User: The target is a DUF4489 domain-containing protein from Clostridium.

Target sequence: MNSKSNSIKCEHCKSNPCKCATDKHIDLTHPLTSSLLLSCSTGNGLSIFPNISTPITIASITIDTTCLCKPVIKIDFNSTINYQALISGGTAITPFTLIFELSKFCNDGAKVALGSWTYSIGSLLAATDITNSFNFTYCECSTCSACFVYTVDIVKFNNSILSGEGSIAEKISIITSNLSVLATSS

Starting minibinder: GLEDRLRAAIEDGIEFARENRRRNQSENNELRMTIFVLDDDDNVAYRVIIEQDADGEIDVYVEPVPSQ

A model of the two together, with the target as the first chain:
Amino acid sequence: MNSKSNSIKCEHCKSNPCKCATDKHIDLTHPLTSSLLLSCSTGNGLSIFPNISTPITIASITIDTTCLCKPVIKIDFNSTINYQALISGGTAITPFTLIFELSKFCNDGAKVALGSWTYSIGSLLAATDITNSFNFTYCECSTCSACFVYTVDIVKFNNSILSGEGSIAEKISIITSNLSVLATSS
Amino acid sequence: GLEDRLRAAIEDGIEFARENRRRNQSENNELRMTIFVLDDDDNVAYRVIIEQDADGEIDVYVEPVPSQ
Repeated sequence: MNSKSNSIKCEHCKSNPCKCATDKHIDLTHPLTSSLLLSCSTGNGLSIFPNISTPITIASITIDTTCLCKPVIKIDFNSTINYQALISGGTAITPFTLIFELSKFCNDGAKVALGSWTYSIGSLLAATDITNSFNFTYCECSTCSACFVYTVDIVKFNNSILSGEGSIAEKISIITSNLSVLATSS
Repeated sequence: GLEDRLRAAIEDGIEFARENRRRNQSENNELRMTIFVLDDDDNVAYRVIIEQDADGEIDVYVEPVPSQ
């Protein structure tokens, strides 16, 4: 059994767990078959400008695991990010950062943060155009069976800081994003 | 001069790509970066293109900008 420190406790995850398993008065001549659920979601492009005040959901996916026994869930996020900077003057630069947060919703329950990942990019003291891939994987081992919604949000956005006399203009865009969820009984 | 700025862009760009890979919490990070090297009139004289693959290998290309 996985550590509960990384698991969501969903007080309302008491739908029909393990429907694909044999019943309580069990027919042991038919062992449990593996079930594999795959769900994929593609996000739209998004331009992000400085001074956002609230988290931005960039990807969302629903997966119904009520037919799985103690599901193990693998979540993959893949994206392409473009960053452009125009810099005039200055003597030093502190990097631009975005913080991505993966979260889980269980039915109508509260959001639970599962993890966060930082995209950090500094500008050279030069005009630049940068395209990066940005990808992460999260595994959630052995959780309650429920209908889950997973989201990836941008929760923090720190502009680059230019030292000395000068100016900096930045633009960041999420060109593509994909969220995929693979779930199976443990 | 311009040649010094070009050399600096190449050197700084390579170091930037290495530091970016270390700093970002991304798996299999790939990067394509263009640095615009300006002449004394603030016109783009060169584009320095730095590509880093998923294994972290860096290729550098320099393209002169023809029209000034």

All structures and binding outcomes here are computational predictions, and none has been measured.

The first candidate is Glu27→Asn + Arg32→Gln + Thr34→His. Binder Glu27 hydrogen-bonds to target Asn135 and Thr137 and lies against Phe136, while binder Arg32 and Thr34 pair backbones with target Thr131 and Asp129. What happens?

Reply: Predicted binding is sharply reduced, and no reliable bound structure emerges. Asparagine may be too short to replace the glutamate, but any of these mutations could be responsible. The starting design remains the reference.

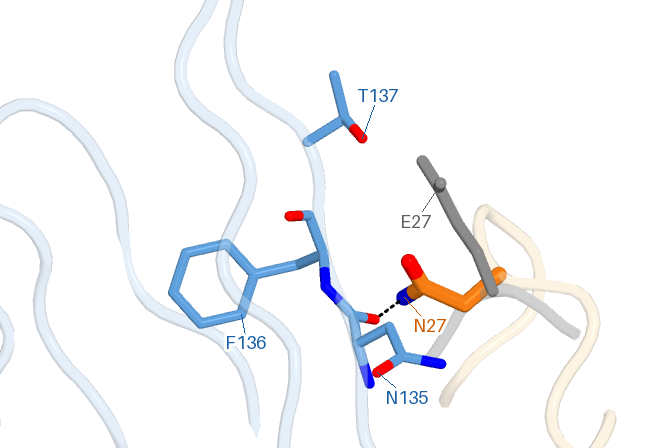
Glu27→Asn beside target Asn135, Phe136 and Thr137, with the old side chain gray, the new one orange and target residues blue. Dashes in these pictures mark polar contacts in a single prediction; the text goes by what most predictions agree on, which may be fewer bonds.

User: What about Arg23→Gln + Leu31→Met? The helix arginine rests on target Pro95 and Ser120, the strand leucine on target Ile130 and Asn132.

Reply: This scores far below the reference. Its placement is uncertain, leaving no contacts to explain why.

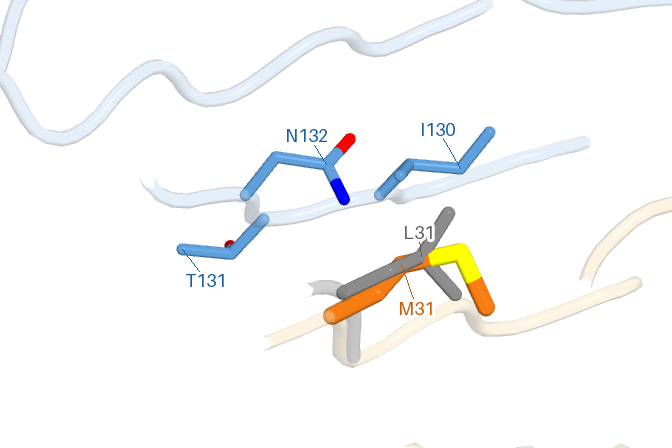
Leu31→Met near target Ile130, Thr131 and Asn132.

User: Next is Asn24→Leu + Asn29→Ser, both in a loop. Asn24 meets target Tyr119 and bonds to the Ser120 backbone; Asn29 grazes target Asn132 and Ser133.

Reply: The predicted effect is strongly negative, with no dependable binding arrangement. Leucine's side chain cannot hydrogen-bond, which may matter, though the serine could contribute too.

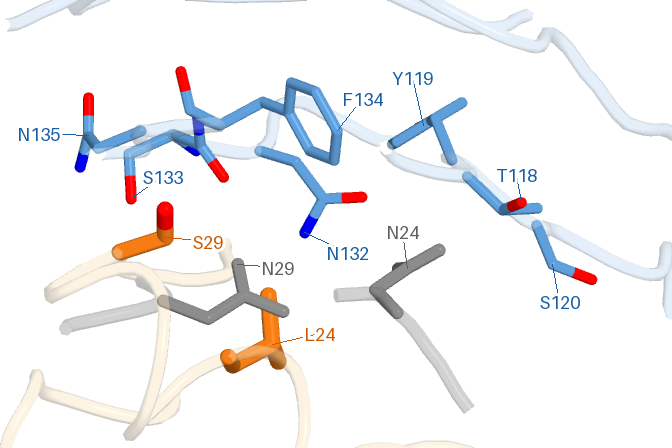
Asn24→Leu + Asn29→Ser laid onto the earlier design's pose, near target Tyr119, Ser120, Asn132 and Ser133.

User: And Asp12→Asn + Glu30→Trp + Leu31→Met? Asp12, on the helix, brushes target Leu124. On the strand, Glu30's backbone bonds to target Asn132 and Ser133, and Leu31 touches target Ile130 and Asn132.

Reply: Predicted binding is essentially unchanged, so the reference stays. Asn12 reaches target Leu125, Trp30 covers target Thr80 and Thr131 through Ser133, and Met31 keeps leucine's partners. Losses elsewhere, including binder Asn20's bond to target Ser120, may offset the added packing.

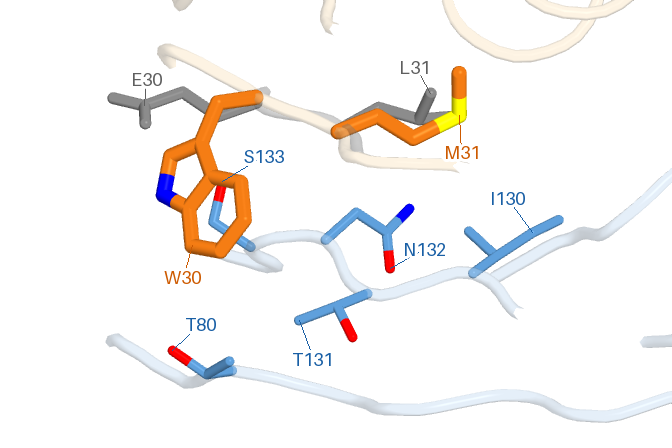
Glu30→Trp + Leu31→Met with target Thr80 and Ile130 through Ser133.

User: How does Asp12→Pro + Arg32→Asn + Phe36→Met fare? Asp12 skims target Leu124 and Arg32 pairs with target Thr131. Phe36 pairs with target Ala127 and lies along Ala127 through Asp129.

Reply: Predicted affinity is much lower, and the complex cannot be modelled with confidence. Proline tends to break helices and asparagine is a poor strand former, so the binder's own structure may suffer.

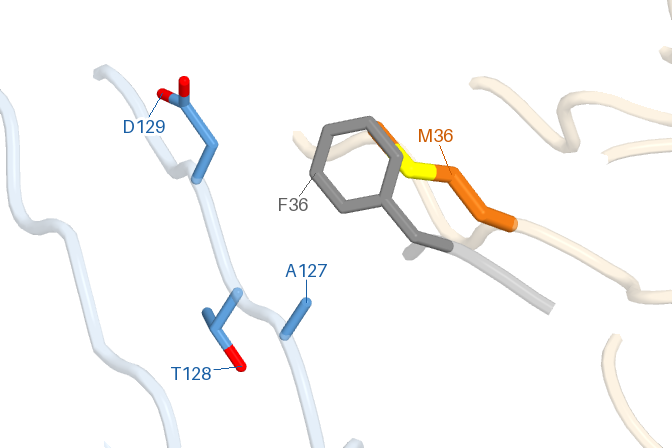
Phe36→Met beside target Ala127, Thr128 and Asp129.

User: Consider Asp12→Glu + Met33→Phe. Asp12 has only its faint contact with target Leu124, and Met33, on the strand, sits against target Ile130.

Reply: The pair is predicted to impair binding severely, without a trustworthy placement. A rigid ring may fit poorly where methionine can bend, but its effect is not separated from the glutamate's.

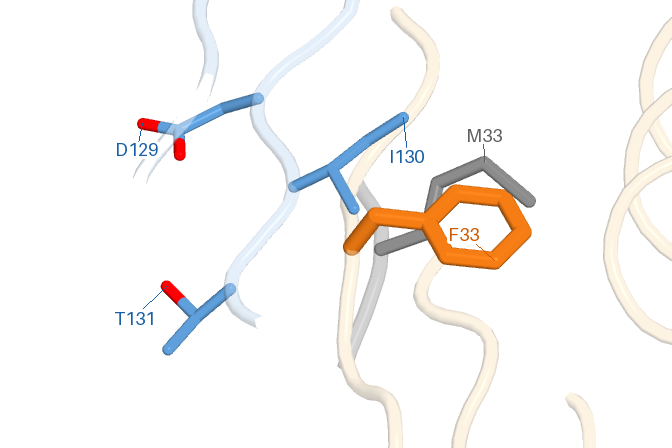
Met33→Phe laid onto the earlier design's pose, near target Asp129, Ile130 and Thr131.

User: What of Arg23→Lys + Glu27→His + Arg32→Lys? The old residues contact target Pro95 and Ser120, Asn135 through Thr137, and Thr131, respectively.

Reply: The candidate falls far below the reference and has no clear bound structure. The lysines preserve charge, making histidine the largest chemical change. However, both candidates that replace Glu27 also replace Arg32, so the cause stays open.

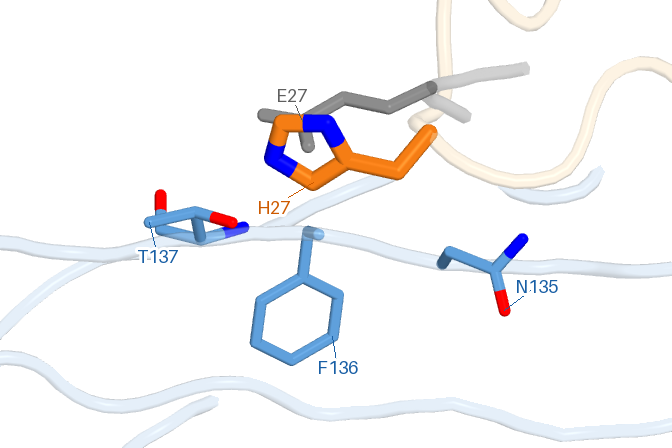
Glu27→His laid onto the earlier design's pose, beside target Asn135 through Thr137.

User: And Ser26→Thr + Thr34→Arg? The loop serine touches target Phe134 and bonds to the Asn135 backbone; Thr34 pairs with target Asp129.

Reply: Predicted binding drops steeply, and the binder's position is unresolved. Arginine near an aspartate might look attractive, but the existing bond runs between backbones. Threonine's preference for strands may be worth more, although the loop mutation clouds that inference.

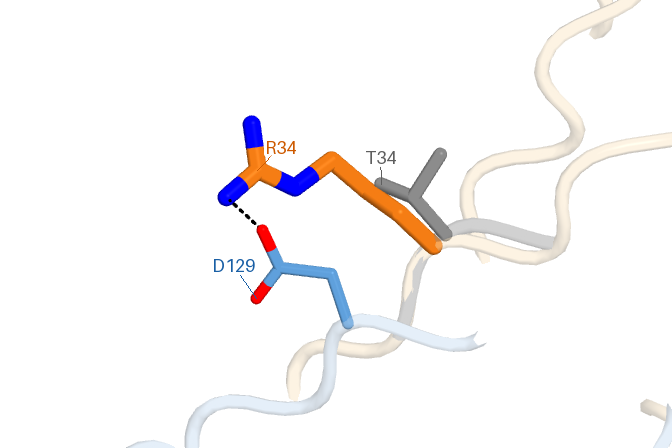
Thr34→Arg beside target Asp129.

User: What does Phe16→Val do? This helix residue lies against target Ile121 through Leu124, and Ile130.

Reply: Predicted binding is improved, and this becomes the reference. Valine keeps contact with target Ile121, Gly122 and Leu124, and binder Ile35 gains target Thr128. Binder Asn20 loses its bond to target Ser120, and binder Arg23 largely withdraws. A smaller side chain may let the helix settle more comfortably against the target loop, even with contacts lost.

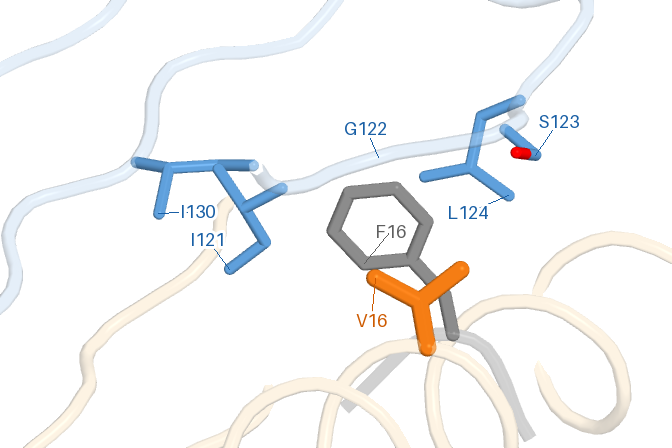
Phe16→Val with target Ile121 through Leu124 and Ile130.

User: Then Leu31→Ile? In this reference the leucine touches target Ile121, Ile130 and Asn132.

Reply: Predicted affinity is far lower, with no convincing complex. The residues are equal in size and similarly hydrophobic, so shape is the likely issue: isoleucine branches next to the backbone and may crowd this spot.

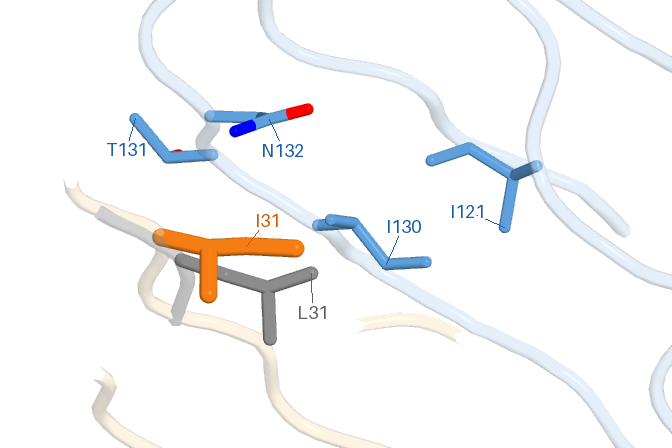
Leu31→Ile among target Ile121, Ile130 and Asn132.

User: How about Asn29→Lys? The asparagine now hydrogen-bonds to target Asn132.

Reply: This mutation alone has a large negative predicted effect, leaving the binding arrangement uncertain. A long, charged lysine probably cannot reproduce the short amide's bonding or its fit in the loop.

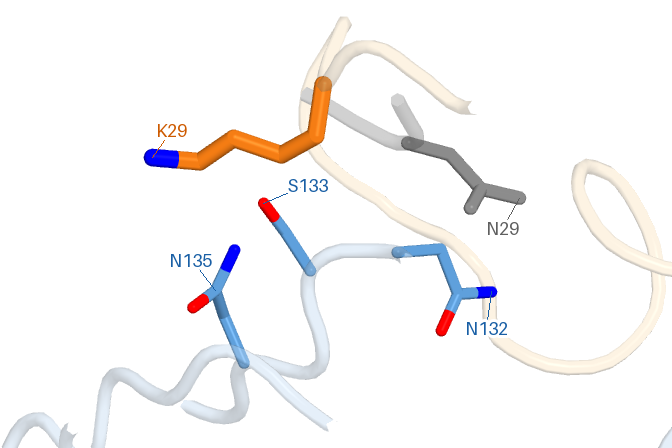
Asn29→Lys near target Asn132, Ser133 and Asn135.

User: Next comes Asn24→His + Gln25→Glu + Phe36→Tyr. Asn24 rests on target Tyr119, Gln25 grazes target Trp117, and Phe36 contacts target Ala127 and Thr128.

Reply: It scores well below the reference. His24 keeps target Tyr119 and adds bonds to the Thr118 and Ser120 backbones, while Tyr36 preserves phenylalanine's contacts. Glu25 has no stable partner, and binder Ile35 loses target Thr128. These modest shifts do not explain so large a drop.

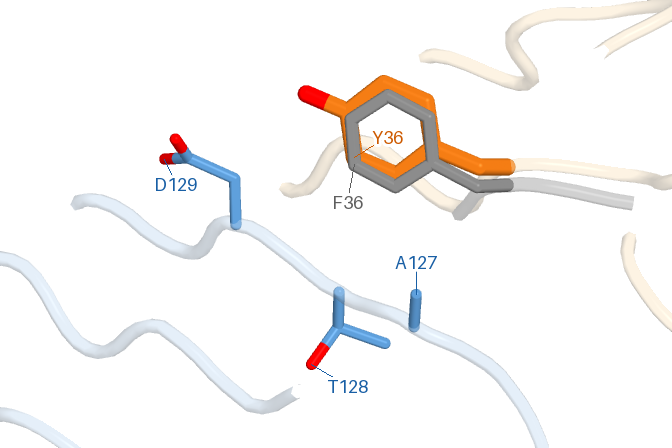
Phe36→Tyr beside target Ala127 through Asp129.

User: What about Ser26→Gly + Leu31→Phe + Phe36→Leu? Ser26 now only brushes target Ser133 and Asn135. Leu31 meets target Ile121, Ile130 and Asn132, and Phe36 meets target Ala127 and Thr128.

Reply: Predicted binding is greatly reduced, and no placement is reliable. Glycine could loosen the loop, or a ring at binder position 31 could crowd the interface.

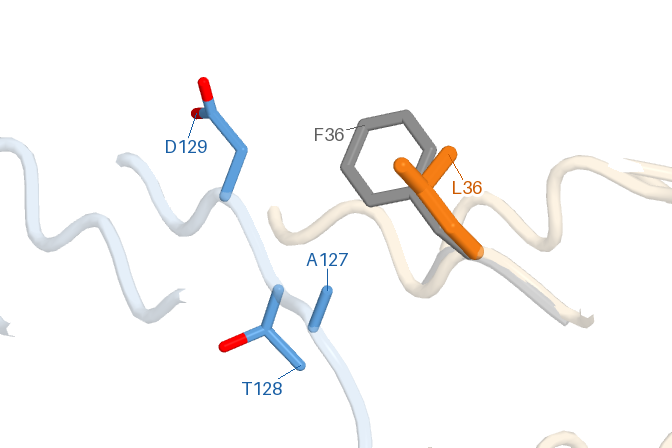
Phe36→Leu laid onto the earlier design's pose, near target Ala127 through Asp129.

User: And Leu31→Gln + Met33→Ile + Phe36→Leu? Leu31 and Phe36 start with those same contacts, and Met33 lies on target Ile130.

Reply: Predicted affinity is about level, so the reference holds. Gln31 trades hydrophobic contacts for a hydrogen bond to target Asn132, Ile33 keeps target Ile130, and Leu36 scarcely reaches target Ala127. Binder Arg23 regains target Pro95 and Ser120, while binder Val16 loses target Ile121 and Gly122. Since Leu36 is tolerated here, the previous drop more likely involves Gly26 or Phe31.

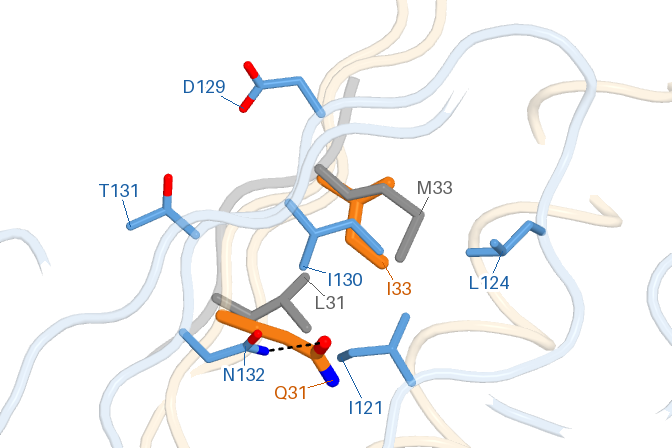
Leu31→Gln + Met33→Ile near target Ile121, Ile130 and Asn132.

User: How does Asp12→Asn + Arg23→Gln + Glu30→Trp compare? Asp12 rests on target Leu124, Arg23 skims target Ser120 and Ile121, and Glu30's backbone bonds to target Asn132 and Ser133.

Reply: The combination is predicted to improve binding and becomes the reference. Asn12 bonds to the backbones of target Ser123 and Leu125, and Gln23 bonds to target Ser120. Trp30 keeps the backbone bonds and spreads over target Thr80 and Thr131 through Ser133. Neutral amides plausibly suit the uncharged target loop, while the broad ring covers more strand surface. No mutation earns the credit alone, and each has appeared in a candidate that brought no gain.

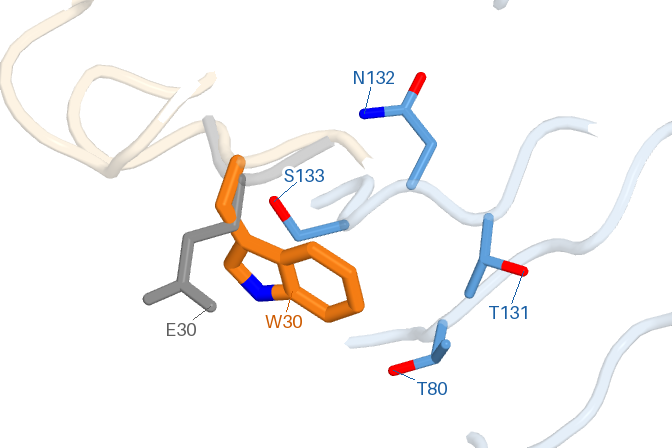
Glu30→Trp with target Thr80, Thr131, Asn132 and Ser133.

User: What happens with Asn20→His + Leu31→Phe? Asn20, on the helix, touches target Ile121 and bonds to Asn132 and the Ser120 backbone. Leu31 contacts target Ile130 and Asn132.

Reply: The predicted effect is strongly negative. His20 keeps target Ile121 and Asn132 but loses the Ser120 bond, and Phe31 keeps leucine's partners. Binder residues 12, 16 and 23 also lose some contact with the target loop. The rings may nudge the helix away, though that is uncertain.

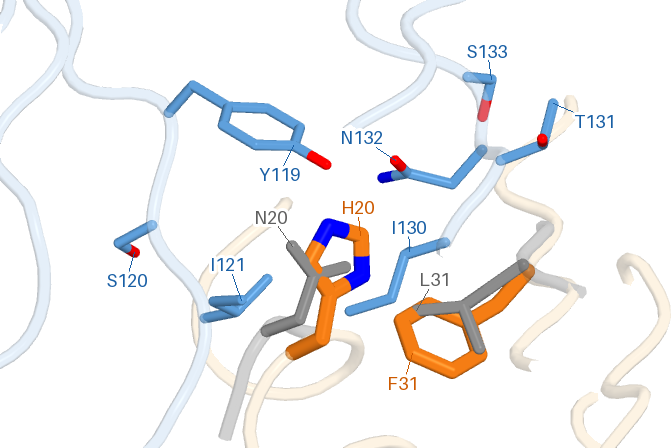
Asn20→His + Leu31→Phe near target Ser120, Ile121, Ile130 and Asn132.

User: And Asn20→Tyr + Leu31→Met, replacing the same residues with the same contacts?

Reply: Predicted affinity is higher, making this the reference. Tyr20 lies against target Tyr119, Ile121 and Asn132 and bonds to the Ser133 backbone, while Met31 keeps target Ile130 and Asn132. Binder residues 12, 16 and 23 lose the same contacts as in the previous candidate, so those losses cannot by themselves explain its drop. Tyrosine's reach across the target loop and strand may help, with flexible methionine making room, but neither is tested alone.

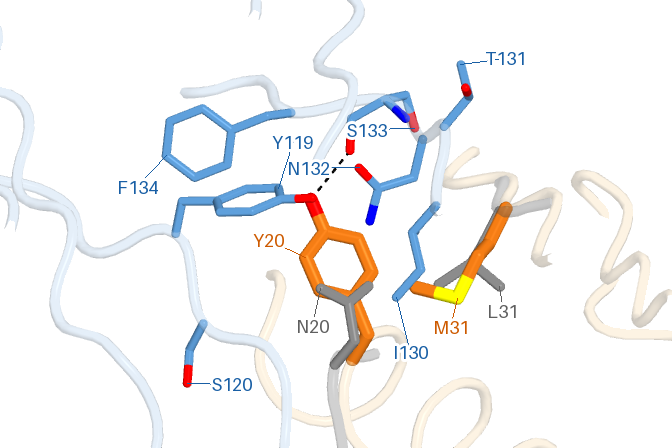
Asn20→Tyr + Leu31→Met near target Tyr119, Ile130, Asn132 and Ser133.

User: What about Tyr20→Leu + Trp30→Ser? Tyr20 has the contacts just described, and Trp30 covers target Thr80 and Thr131 through Ser133.

Reply: This scores far below the reference. Leu20 retains only target Ile121, and Ser30 makes just glancing contact with the target strand. Losing aromatic coverage and the bonds to target Ser133 probably accounts for the decline, though each mutation's share is unknown.

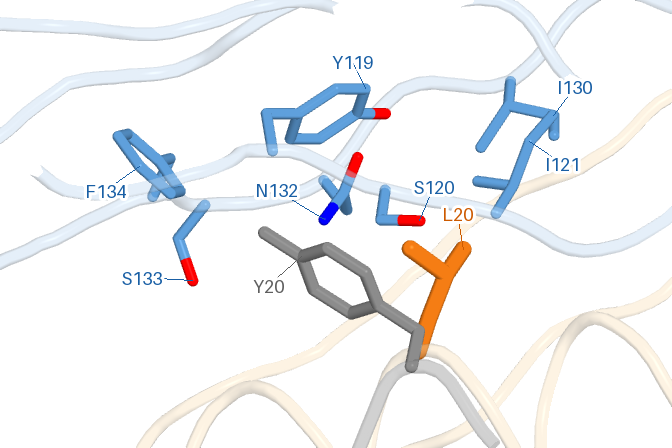
Tyr20→Leu near target Tyr119, Ile121, Asn132 and Ser133.

User: Which design is best overall, and what does this target want?

Reply: The best carries Asp12→Asn + Phe16→Val + Asn20→Tyr + Arg23→Gln + Glu30→Trp + Leu31→Met. Its interface is confidently modelled, and its predicted binding is far above the starting design's.

Final sequence: GLEDRLRAAIENGIEVAREYRRQNQSENNWMRMTIFVLDDDDNVAYRVIIEQDADGEIDVYVEPVPSQ

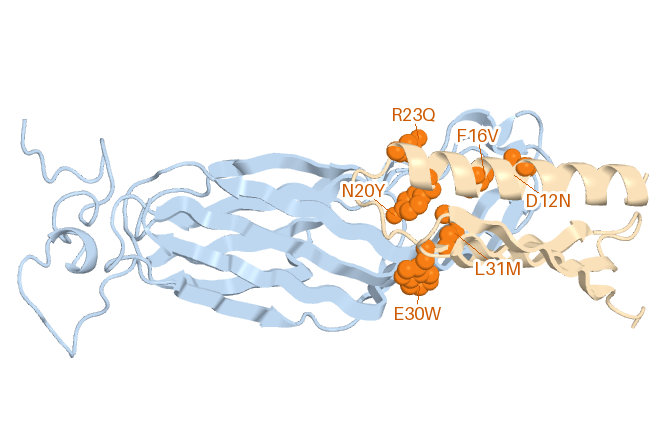
The final complex, with the target pale blue, the binder pale orange and side chains that differ from the start as orange spheres.

The predictions favor a binder strand whose positions 30, 32, 34 and 36 pair backbones with target Ser133, Thr131, Asp129 and Ala127. Along it, they favor broad tryptophan at 30, reaching target Thr80, and methionines at 31 and 33 against target Ile130, although glutamine and isoleucine there are tolerated in combination.

On the binder helix, they favor small hydrophobic valine at 16 near target Gly122, tyrosine at 20 spanning target Tyr119 to Ser133, and neutral amides at 12 and 23 bonding to target Ser123 and Ser120. In the binder loop, they favor keeping Asn29, which bonds to target Ser133. Of the retained mutations, only Val16 shows a predicted benefit in isolation.

The clearest things to avoid are isoleucine at binder position 31 and lysine at 29. Phenylalanine at 31, replacing Arg32 or Thr34, and shrinking both Tyr20 and Trp30 also go with much lower predicted binding, though that evidence comes only from combined mutations.